# Fitting a nanobody to an acidic helix and strand

The site on this DUF3303 domain-containing protein from Actinomycetes mixes acidic side chains with hydrophobic ones, across a helix and a nearby strand. A binder must cover the nonpolar surface while giving the charges and exposed backbone something to pair with. All structures here are computed rather than measured, and so is every verdict on whether a replacement strengthens, weakens or preserves binding.

Target: MPLFMVIEHYVHGARVVYERFAAQGRMLPDGVSFIDSWIVDEPEPRTCYQLMRAPDREALDLWISRWSDVMDVECFPVIDSATAQSRRSPASAGDA

Starting nanobody: EVQLVESGGGLVQAGGSLRLSCVASGITLSPGETAWYRQPPGNERDWVATIGRFFTQYADSVKGRFTVSRDNAKNTLYLQMNSLEPEDTATYYCWDALNRIWGQGTLVTVSS

Predicted structure:
Amino acid sequence: MPLFMVIEHYVHGARVVYERFAAQGRMLPDGVSFIDSWIVDEPEPRTCYQLMRAPDREALDLWISRWSDVMDVECFPVIDSATAQSRRSPASAGDA
Amino acid sequence: EVQLVESGGGLVQAGGSLRLSCVASGITLSPGETAWYRQPPGNERDWVATIGRFFTQYADSVKGRFTVSRDNAKNTLYLQMNSLEPEDTATYYCWDALNRIWGQGTLVTVSS
């Protein structure tokens, strides 16, 4: 299942985001899962990088629509470093 | 009464260009995410492009050929489609994240 890096921009501040999270969780639709997230380390939290799994962009856009009133959400497909490396290195693909 | 209405579709020769429009009524297109999707005949709907407050993003299949833009004064989302190919044949839909609504679609047919 594809991975997406999600960049959340807290355009109305973090408080409204954290309050909704505390009350309703992430509101993940079926087939969309949360893996981990990282907040840029600054006095006021404004930007979160979040790794998610979803079958396609439309499924992720459904989740985005549940949050688009309190954040702008950018996302793009990603692969892990091991996968990227194995695509470039024929030696890593075999048992030799 | 809240709706998105696409227009600008039609028949075009391969290599040609079209500009699609999506006009919002009953709501204001926000600076948040709005997007274009397409559904080829007999196939699943595919994401095409998204425009947000600080970014634009494109599916790999259209990158470099299509440009999404937004005109706030006209409350309108656009898709400029250049170098059209037969595989671009689809019904094109706009989508607004904030209001969670889809347009009715506009058909683009690219002939070889």

Numbering runs sequentially along each chain and follows no antibody convention.

The target's helix presents R57, E58, D61, L62, I64, S65 and R66, then leads through a loop bearing S68 and D69 into the strand from M71 to F76. The binder's framework and CDR3 face the helix and loop, while CDR2 lies mostly along the strand. Each candidate is built on the current lead, initially the starting nanobody, and compared with it.

## CDR2 and the centre of the site

Adding F55->K + A97->D to the binder should make binding much weaker. In the lead, binder F55 rests against target V73 and E74, and the backbone of binder A97 hydrogen-bonds to target S68. The candidate has no reliable docked structure. Losing an aromatic surface could be costly, as could placing an acid near target D61, but the two effects cannot be separated.

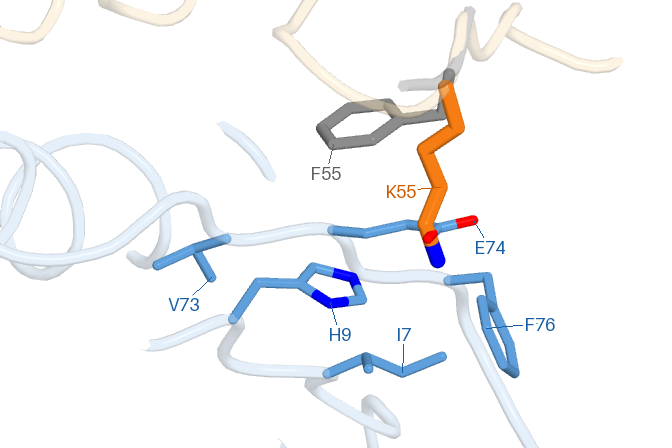
F55->K is laid onto the earlier pose near target V73 and E74, with the old side chain gray, the new one orange and target residues blue. The close-ups each come from a single predicted structure, whose polar contacts are dashed; the text counts only contacts that most of the models share.

As a result of T50->Y, predicted affinity falls sharply. Binder T50 hydrogen-bonds to target R57, and with tyrosine there the complex cannot be modelled with confidence. Tyrosine keeps a hydroxyl but holds it much farther out, so the ring may be too large for this spot. The starting design remains the lead.

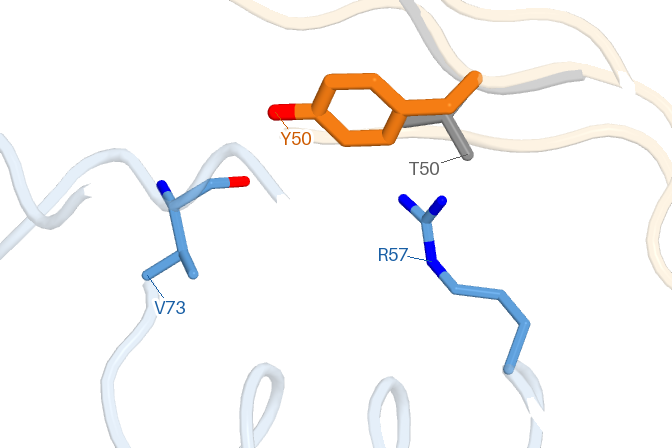
T50->Y is laid onto the earlier pose beside target R57 and V73.

In the model, E33->Y seems to help binding. Binder E33, in CDR1, touches target D72 and V73 and bonds to the V73 backbone, but it also puts a negative charge close to D72. Tyrosine instead hydrogen-bonds to target R57 and D61 and leans on I64. The backbone of binder F54 gains a bond to target D72, while binder L98 loses its bond to target S68. Relief of charge repulsion is a plausible cause, and this candidate becomes the current lead.

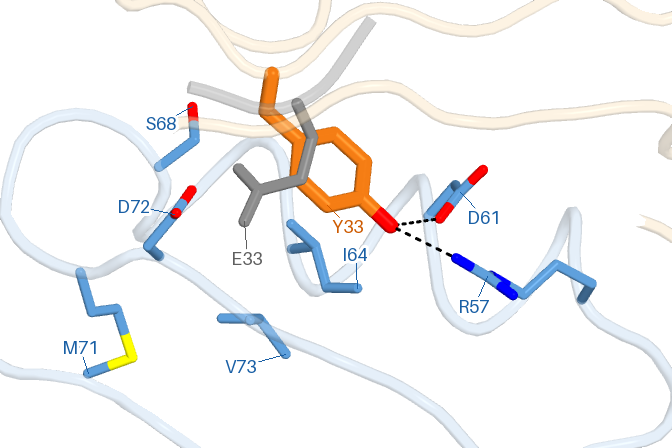
E33->Y is shown among target R57, D61, I64, D72 and V73.

Adding A97->L should leave binding about the same. Binder A97 now rests only on target S65, whereas leucine spreads across D61, I64 and S65 and makes a backbone bond to S68. However, binder Y33 trades its bonds to target R57 and D61 for contact with S68 and a bond to the V73 backbone, and binder Q57 lets go of target R57. Gains and losses may cancel, and the lead is unchanged.

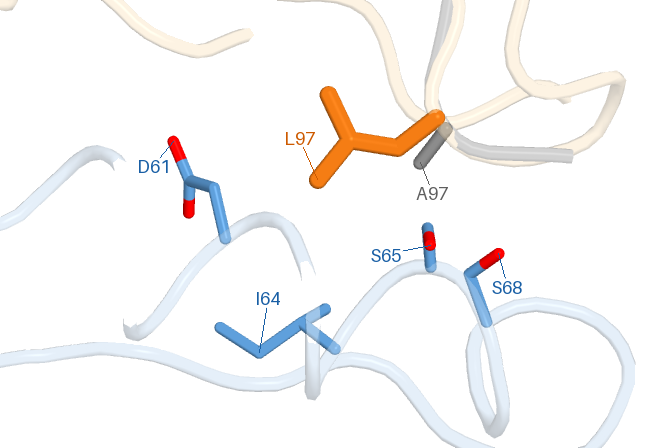
A97->L is shown against target D61, I64, S65 and S68.

With G52->A + A97->L, predicted affinity increases. Leucine makes the same contacts as before, and binder Y33 shifts in much the same way. The new feature is at binder position 52, where glycine only grazes target D72 and alanine sits against it. Since leucine alone makes little difference, G52->A appears to supply the gain, at least alongside L97. Its methyl group may fill a small gap or steady CDR2. Both replacements enter the lead.

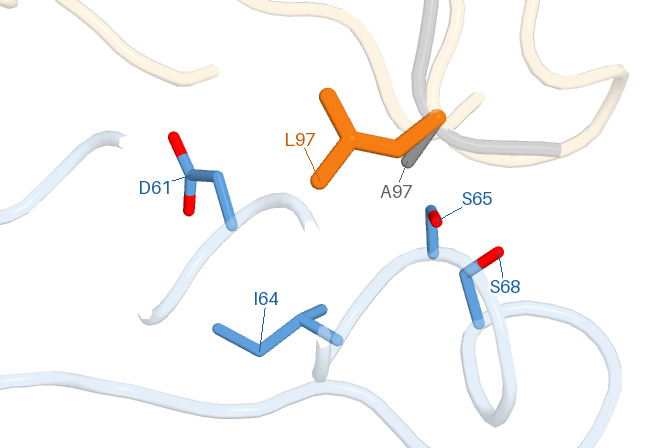
A97->L is shown with target D61, I64, S65 and S68.

## The strand edge and the helix face

R53->F + Q57->F seems to hurt modelled binding badly. Binder R53 forms a salt bridge with target D72 and bonds to the S68 backbone, while binder Q57 bonds to the backbone of target C75. Phenylalanine side chains can do none of this. The nanobody docks differently, with F53 against target F21 and A22, and F57 against target A14, R15 and Y18. The polar pair probably helps specify the original position, though their separate shares are unknown.

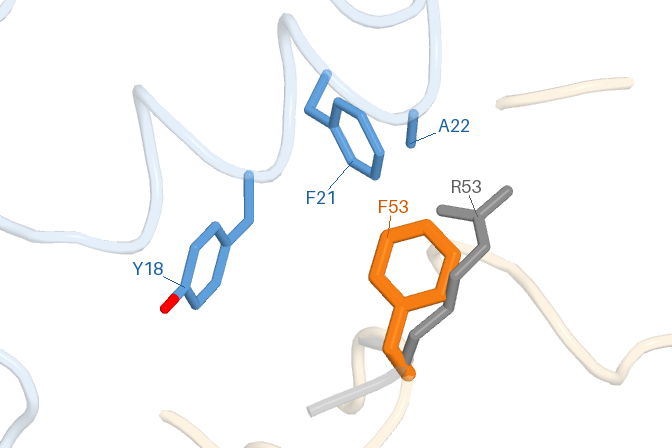
R53->F is shown near target Y18, F21 and A22, with the old binder laid onto the new pose.

Adding L97->D + R100->K should weaken binding greatly, and no dependable pose emerges. In the lead, binder L97 covers target D61, I64 and S65, and binder R100 touches S65. Lysine preserves the charge of arginine, whereas aspartate swaps a hydrophobic group for an acid beside target D61. That makes aspartate the likelier culprit on chemical grounds, although neither is tested alone.

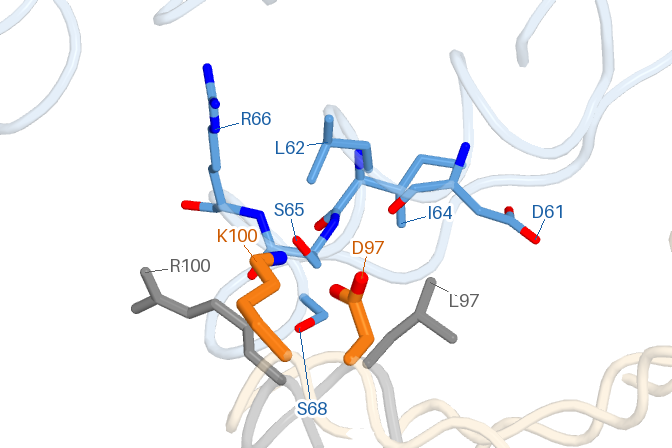
L97->D + R100->K is laid onto the earlier pose near target D61, I64, S65 and R66.

As a result of Q57->E, expected affinity drops steeply. Binder Q57 lies against target E74 and hydrogen-bonds to the C75 backbone, but the glutamate version cannot be placed reliably. Glutamate has nearly the same shape, yet it cannot donate a hydrogen bond and brings a negative charge next to target E74. Either difference could explain the result.

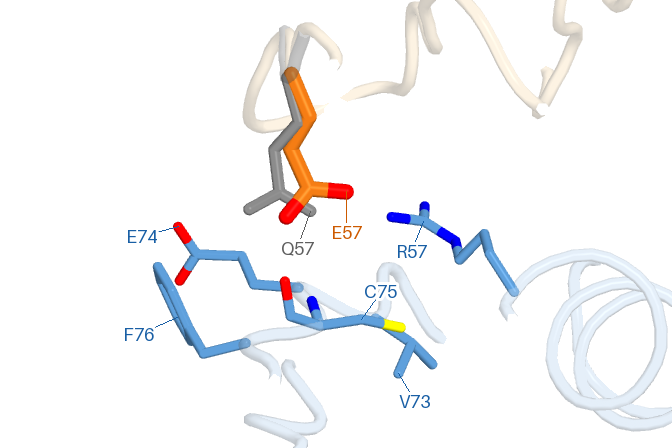
Q57->E is laid onto the earlier pose beside target R57, E74 and C75.

F55->S + R100->K looks very harmful to predicted binding, and the docking is again uncertain. Binder F55 spans target D72, V73 and E74, a stretch that serine is too small to cover. The lysine may also disturb the contact between binder position 100 and target S65, so the loss cannot be assigned to serine alone.

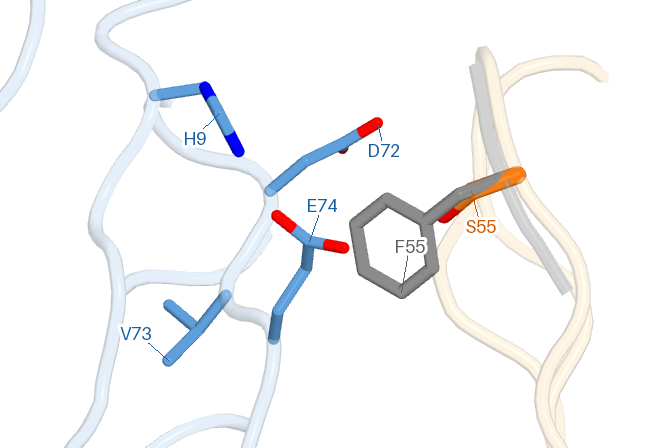
F55->S is laid onto the earlier pose near target H9, D72, V73 and E74.

Adding L97->H should make binding far weaker. Histidine still touches target D61, I64 and S65, but the backbone bond to S68 disappears. Binder W95 loses target D61 and L62, and binder F54 loses its bond to target D72. New bonds from binder R100 to target S65 do not make up for this. A flat, polar ring seems to fit the helix less well than leucine, unsettling other contacts.

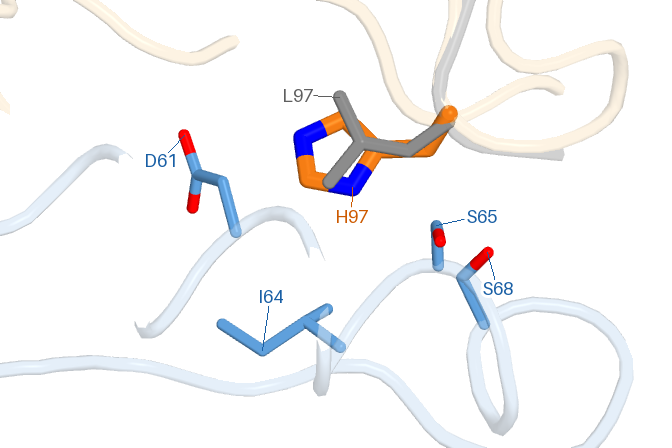
L97->H is shown against target D61, I64, S65 and S68.

With T50->Q + L97->K, computed affinity decreases greatly, and there is no trustworthy structure to inspect. Glutamine may be too long to reproduce the bond from binder T50 to target R57. Lysine could in principle pair with target D61, but it also puts a charge where leucine covers I64. Either replacement might be responsible.

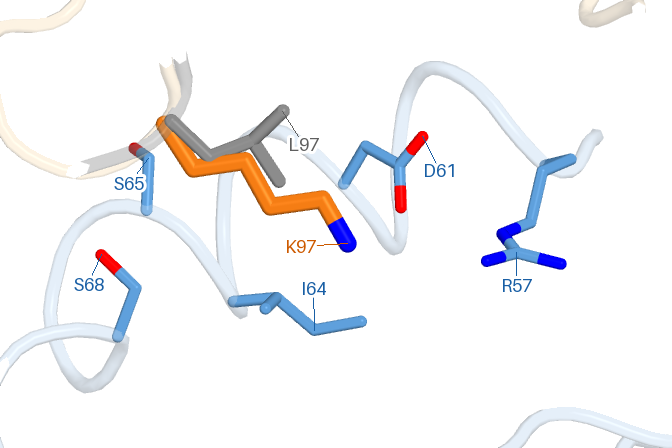
L97->K is laid onto the earlier pose among target R57, D61, I64, S65 and S68.

## Around the loop between helix and strand

Y33->V + L97->R seems to damage predicted binding severely, leaving the pose unresolved. Binder Y33 touches target I64, S68 and D72 and bonds to the V73 backbone, and binder L97 also rests on I64. Valine cannot match the reach of tyrosine, while arginine brings bulk and charge to that shared patch. This candidate does not show which matters more.

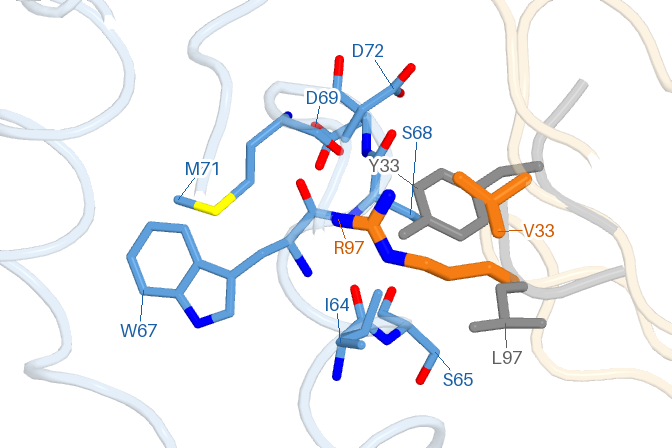
Y33->V + L97->R is laid onto the earlier pose near target I64, S65, S68 and D72.

Adding Y33->A + F54->I should make binding tighter. Alanine gives up the contacts of the ring and makes a backbone bond to target S68, a bond that binder L97 now loses. At binder position 54, isoleucine exchanges contact with target V11 for H9 and D72, keeping the backbone bond to D72. Binder R53 also gains a bond to the target D69 backbone.

The smaller residues may let CDR2 settle more snugly, though neither earns the credit alone. Tyrosine is evidently dispensable here, which suggests its earlier benefit comes from removing the acid. This candidate becomes the current lead.

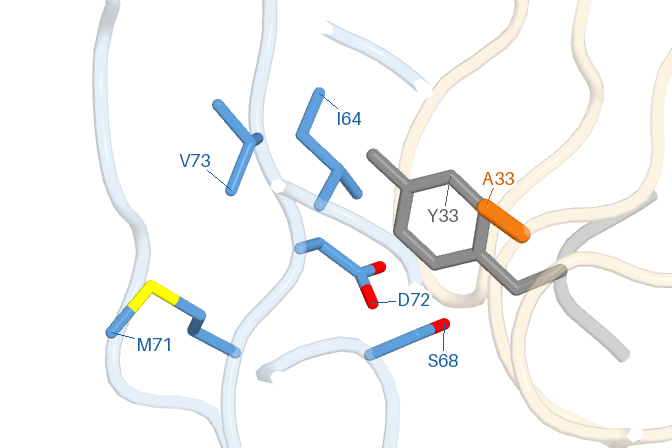
Y33->A is shown near target I64, S68, D72 and V73.

As a result of R53->W, predicted affinity is much lower. Tryptophan touches target H12 and D72 and retains the backbone bond to D72. Gone are the salt bridge and the bonds to the backbones of target S68 and D69, along with the bond from binder A33 to S68. Aromatic bulk appears to be a poor substitute for a long, positive side chain that ties the loop and strand together.

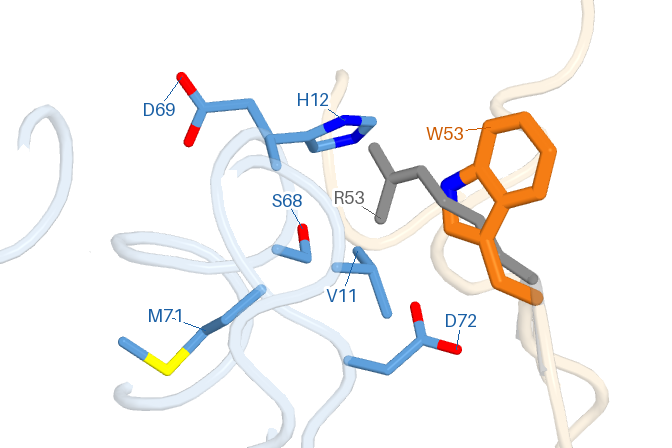
R53->W is shown among target H12, S68, D69 and D72.

## CDR3 and the flanking contacts

W95->V + L97->F seems to hurt binding heavily in the prediction. Binder W95 covers target D61 and L62, while valine makes no lasting contact. Phenylalanine at 97 lies toward target E58 and D61 and bonds to S65 through its backbone, leaving I64 behind. Binder L98 also loses target D69. CDR3 probably sits less well along the helix, through either replacement or both.

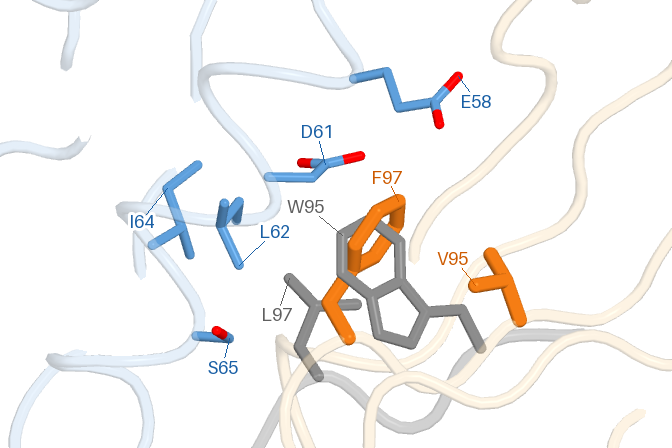
W95->V + L97->F is shown along target E58, D61, L62, I64 and S65.

Adding F55->I + R100->Y should make little difference to binding. Isoleucine keeps the contacts of binder F55 with target D72, V73 and E74, though not H9. Binder R100 now only brushes target S65 and R66, whereas tyrosine reaches L62. Binder Q57 regains its bond to target R57, and binder W102 loses target E58. The pair is tolerated, possibly through offsetting effects, but is not carried forward.

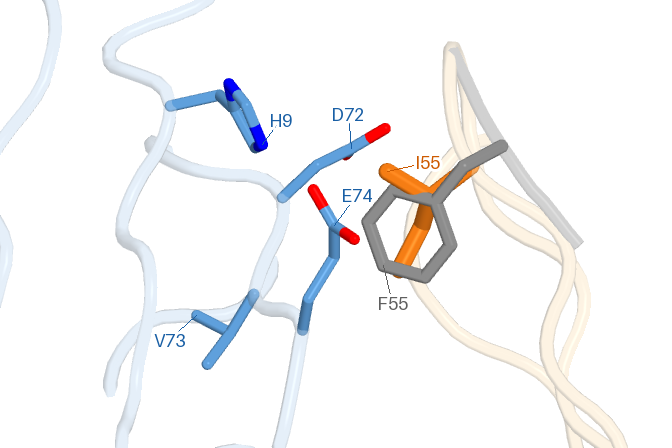
F55->I is shown beside target H9, D72, V73 and E74.

With R100->W, expected affinity decreases sharply. Like tyrosine, tryptophan reaches target L62, with the same changes at binder Q57 and W102. This time binder W95 also loses L62. The larger ring may displace a more useful contact, although that small difference does not fully explain so large a drop.

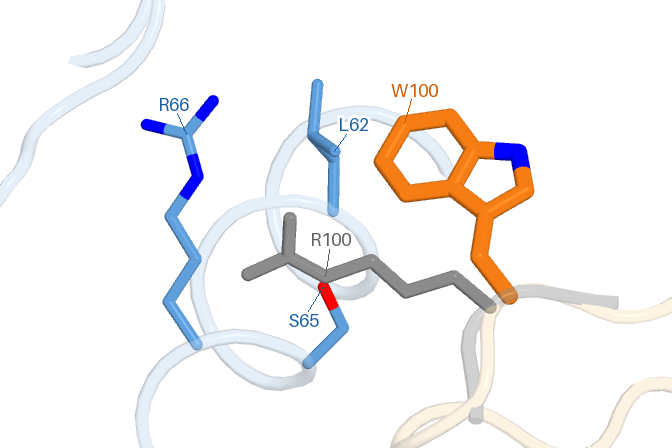
R100->W is shown near target L62, S65 and R66.

T50->N + R53->N appears to weaken modelled binding greatly. Binder N50 bonds to target D61 instead of R57. Binder N53 still hydrogen-bonds to target D72, but it has neither the charge for a salt bridge nor the contacts with the S68 and D69 backbones. Binder A33 and W95 lose target S68 and L62, respectively. Both positions are also sensitive when replaced singly, so each may contribute.

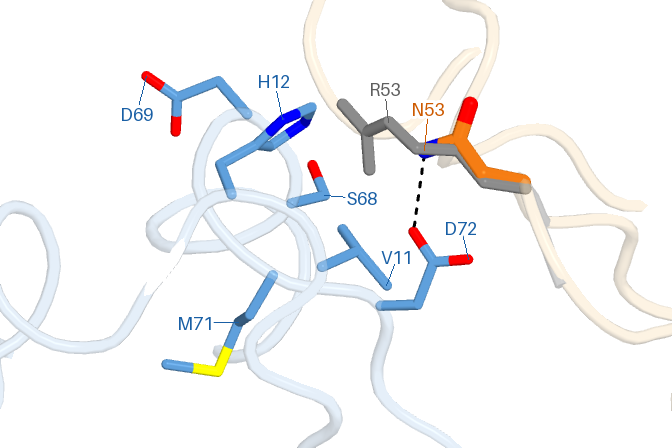
R53->N is shown near target V11, S68, D69 and D72.

## The interface as a whole

The best design carries E33->A + G52->A + F54->I + A97->L relative to the start. It is predicted to bind far better than the starting nanobody, with a confidently modelled interface.

Final nanobody: EVQLVESGGGLVQAGGSLRLSCVASGITLSPGATAWYRQPPGNERDWVATIARIFTQYADSVKGRFTVSRDNAKNTLYLQMNSLEPEDTATYYCWDLLNRIWGQGTLVTVSS

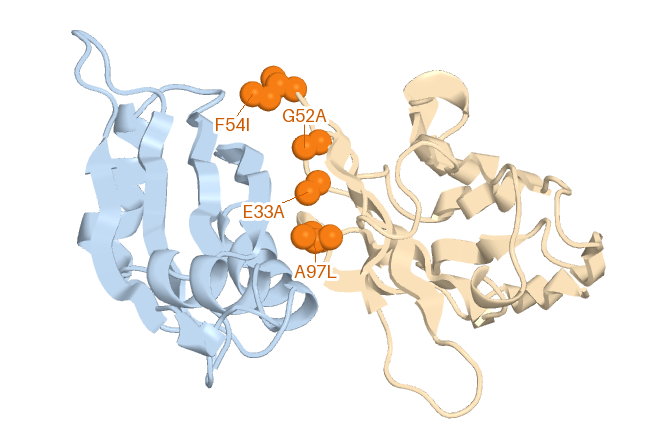
The final complex shows the target in pale blue, the binder in pale orange and the side chains that differ from the start as orange spheres.

Along the target's strand, the predictions favor surrounding D72 with compatible residues: arginine at binder position 53 for the salt bridge and loop bonds, alanine at 52, and a hydrophobic side chain at 55. They also favor alanine at 33 together with isoleucine at 54, and a neutral amide at 57 to meet the target C75 backbone.

On the helix, they favor compact threonine at binder position 50 for target R57, tryptophan at 95 over target D61 and L62, and leucine at 97 against target I64. Binder framework residues Y37, R45, W47 and W102 complete the contact with target R57, E58 and D61, though they are never varied.

The predictions argue against acids at binder positions 33 and 57, a bulky ring at 50, loss of the arginine at 53, and tryptophan at 100. Histidine at 97 is also disfavored, and charged residues there are suspect, though tested only in pairs. Overall, they favor snug, modest hydrophobic side chains that leave the polar anchors in place.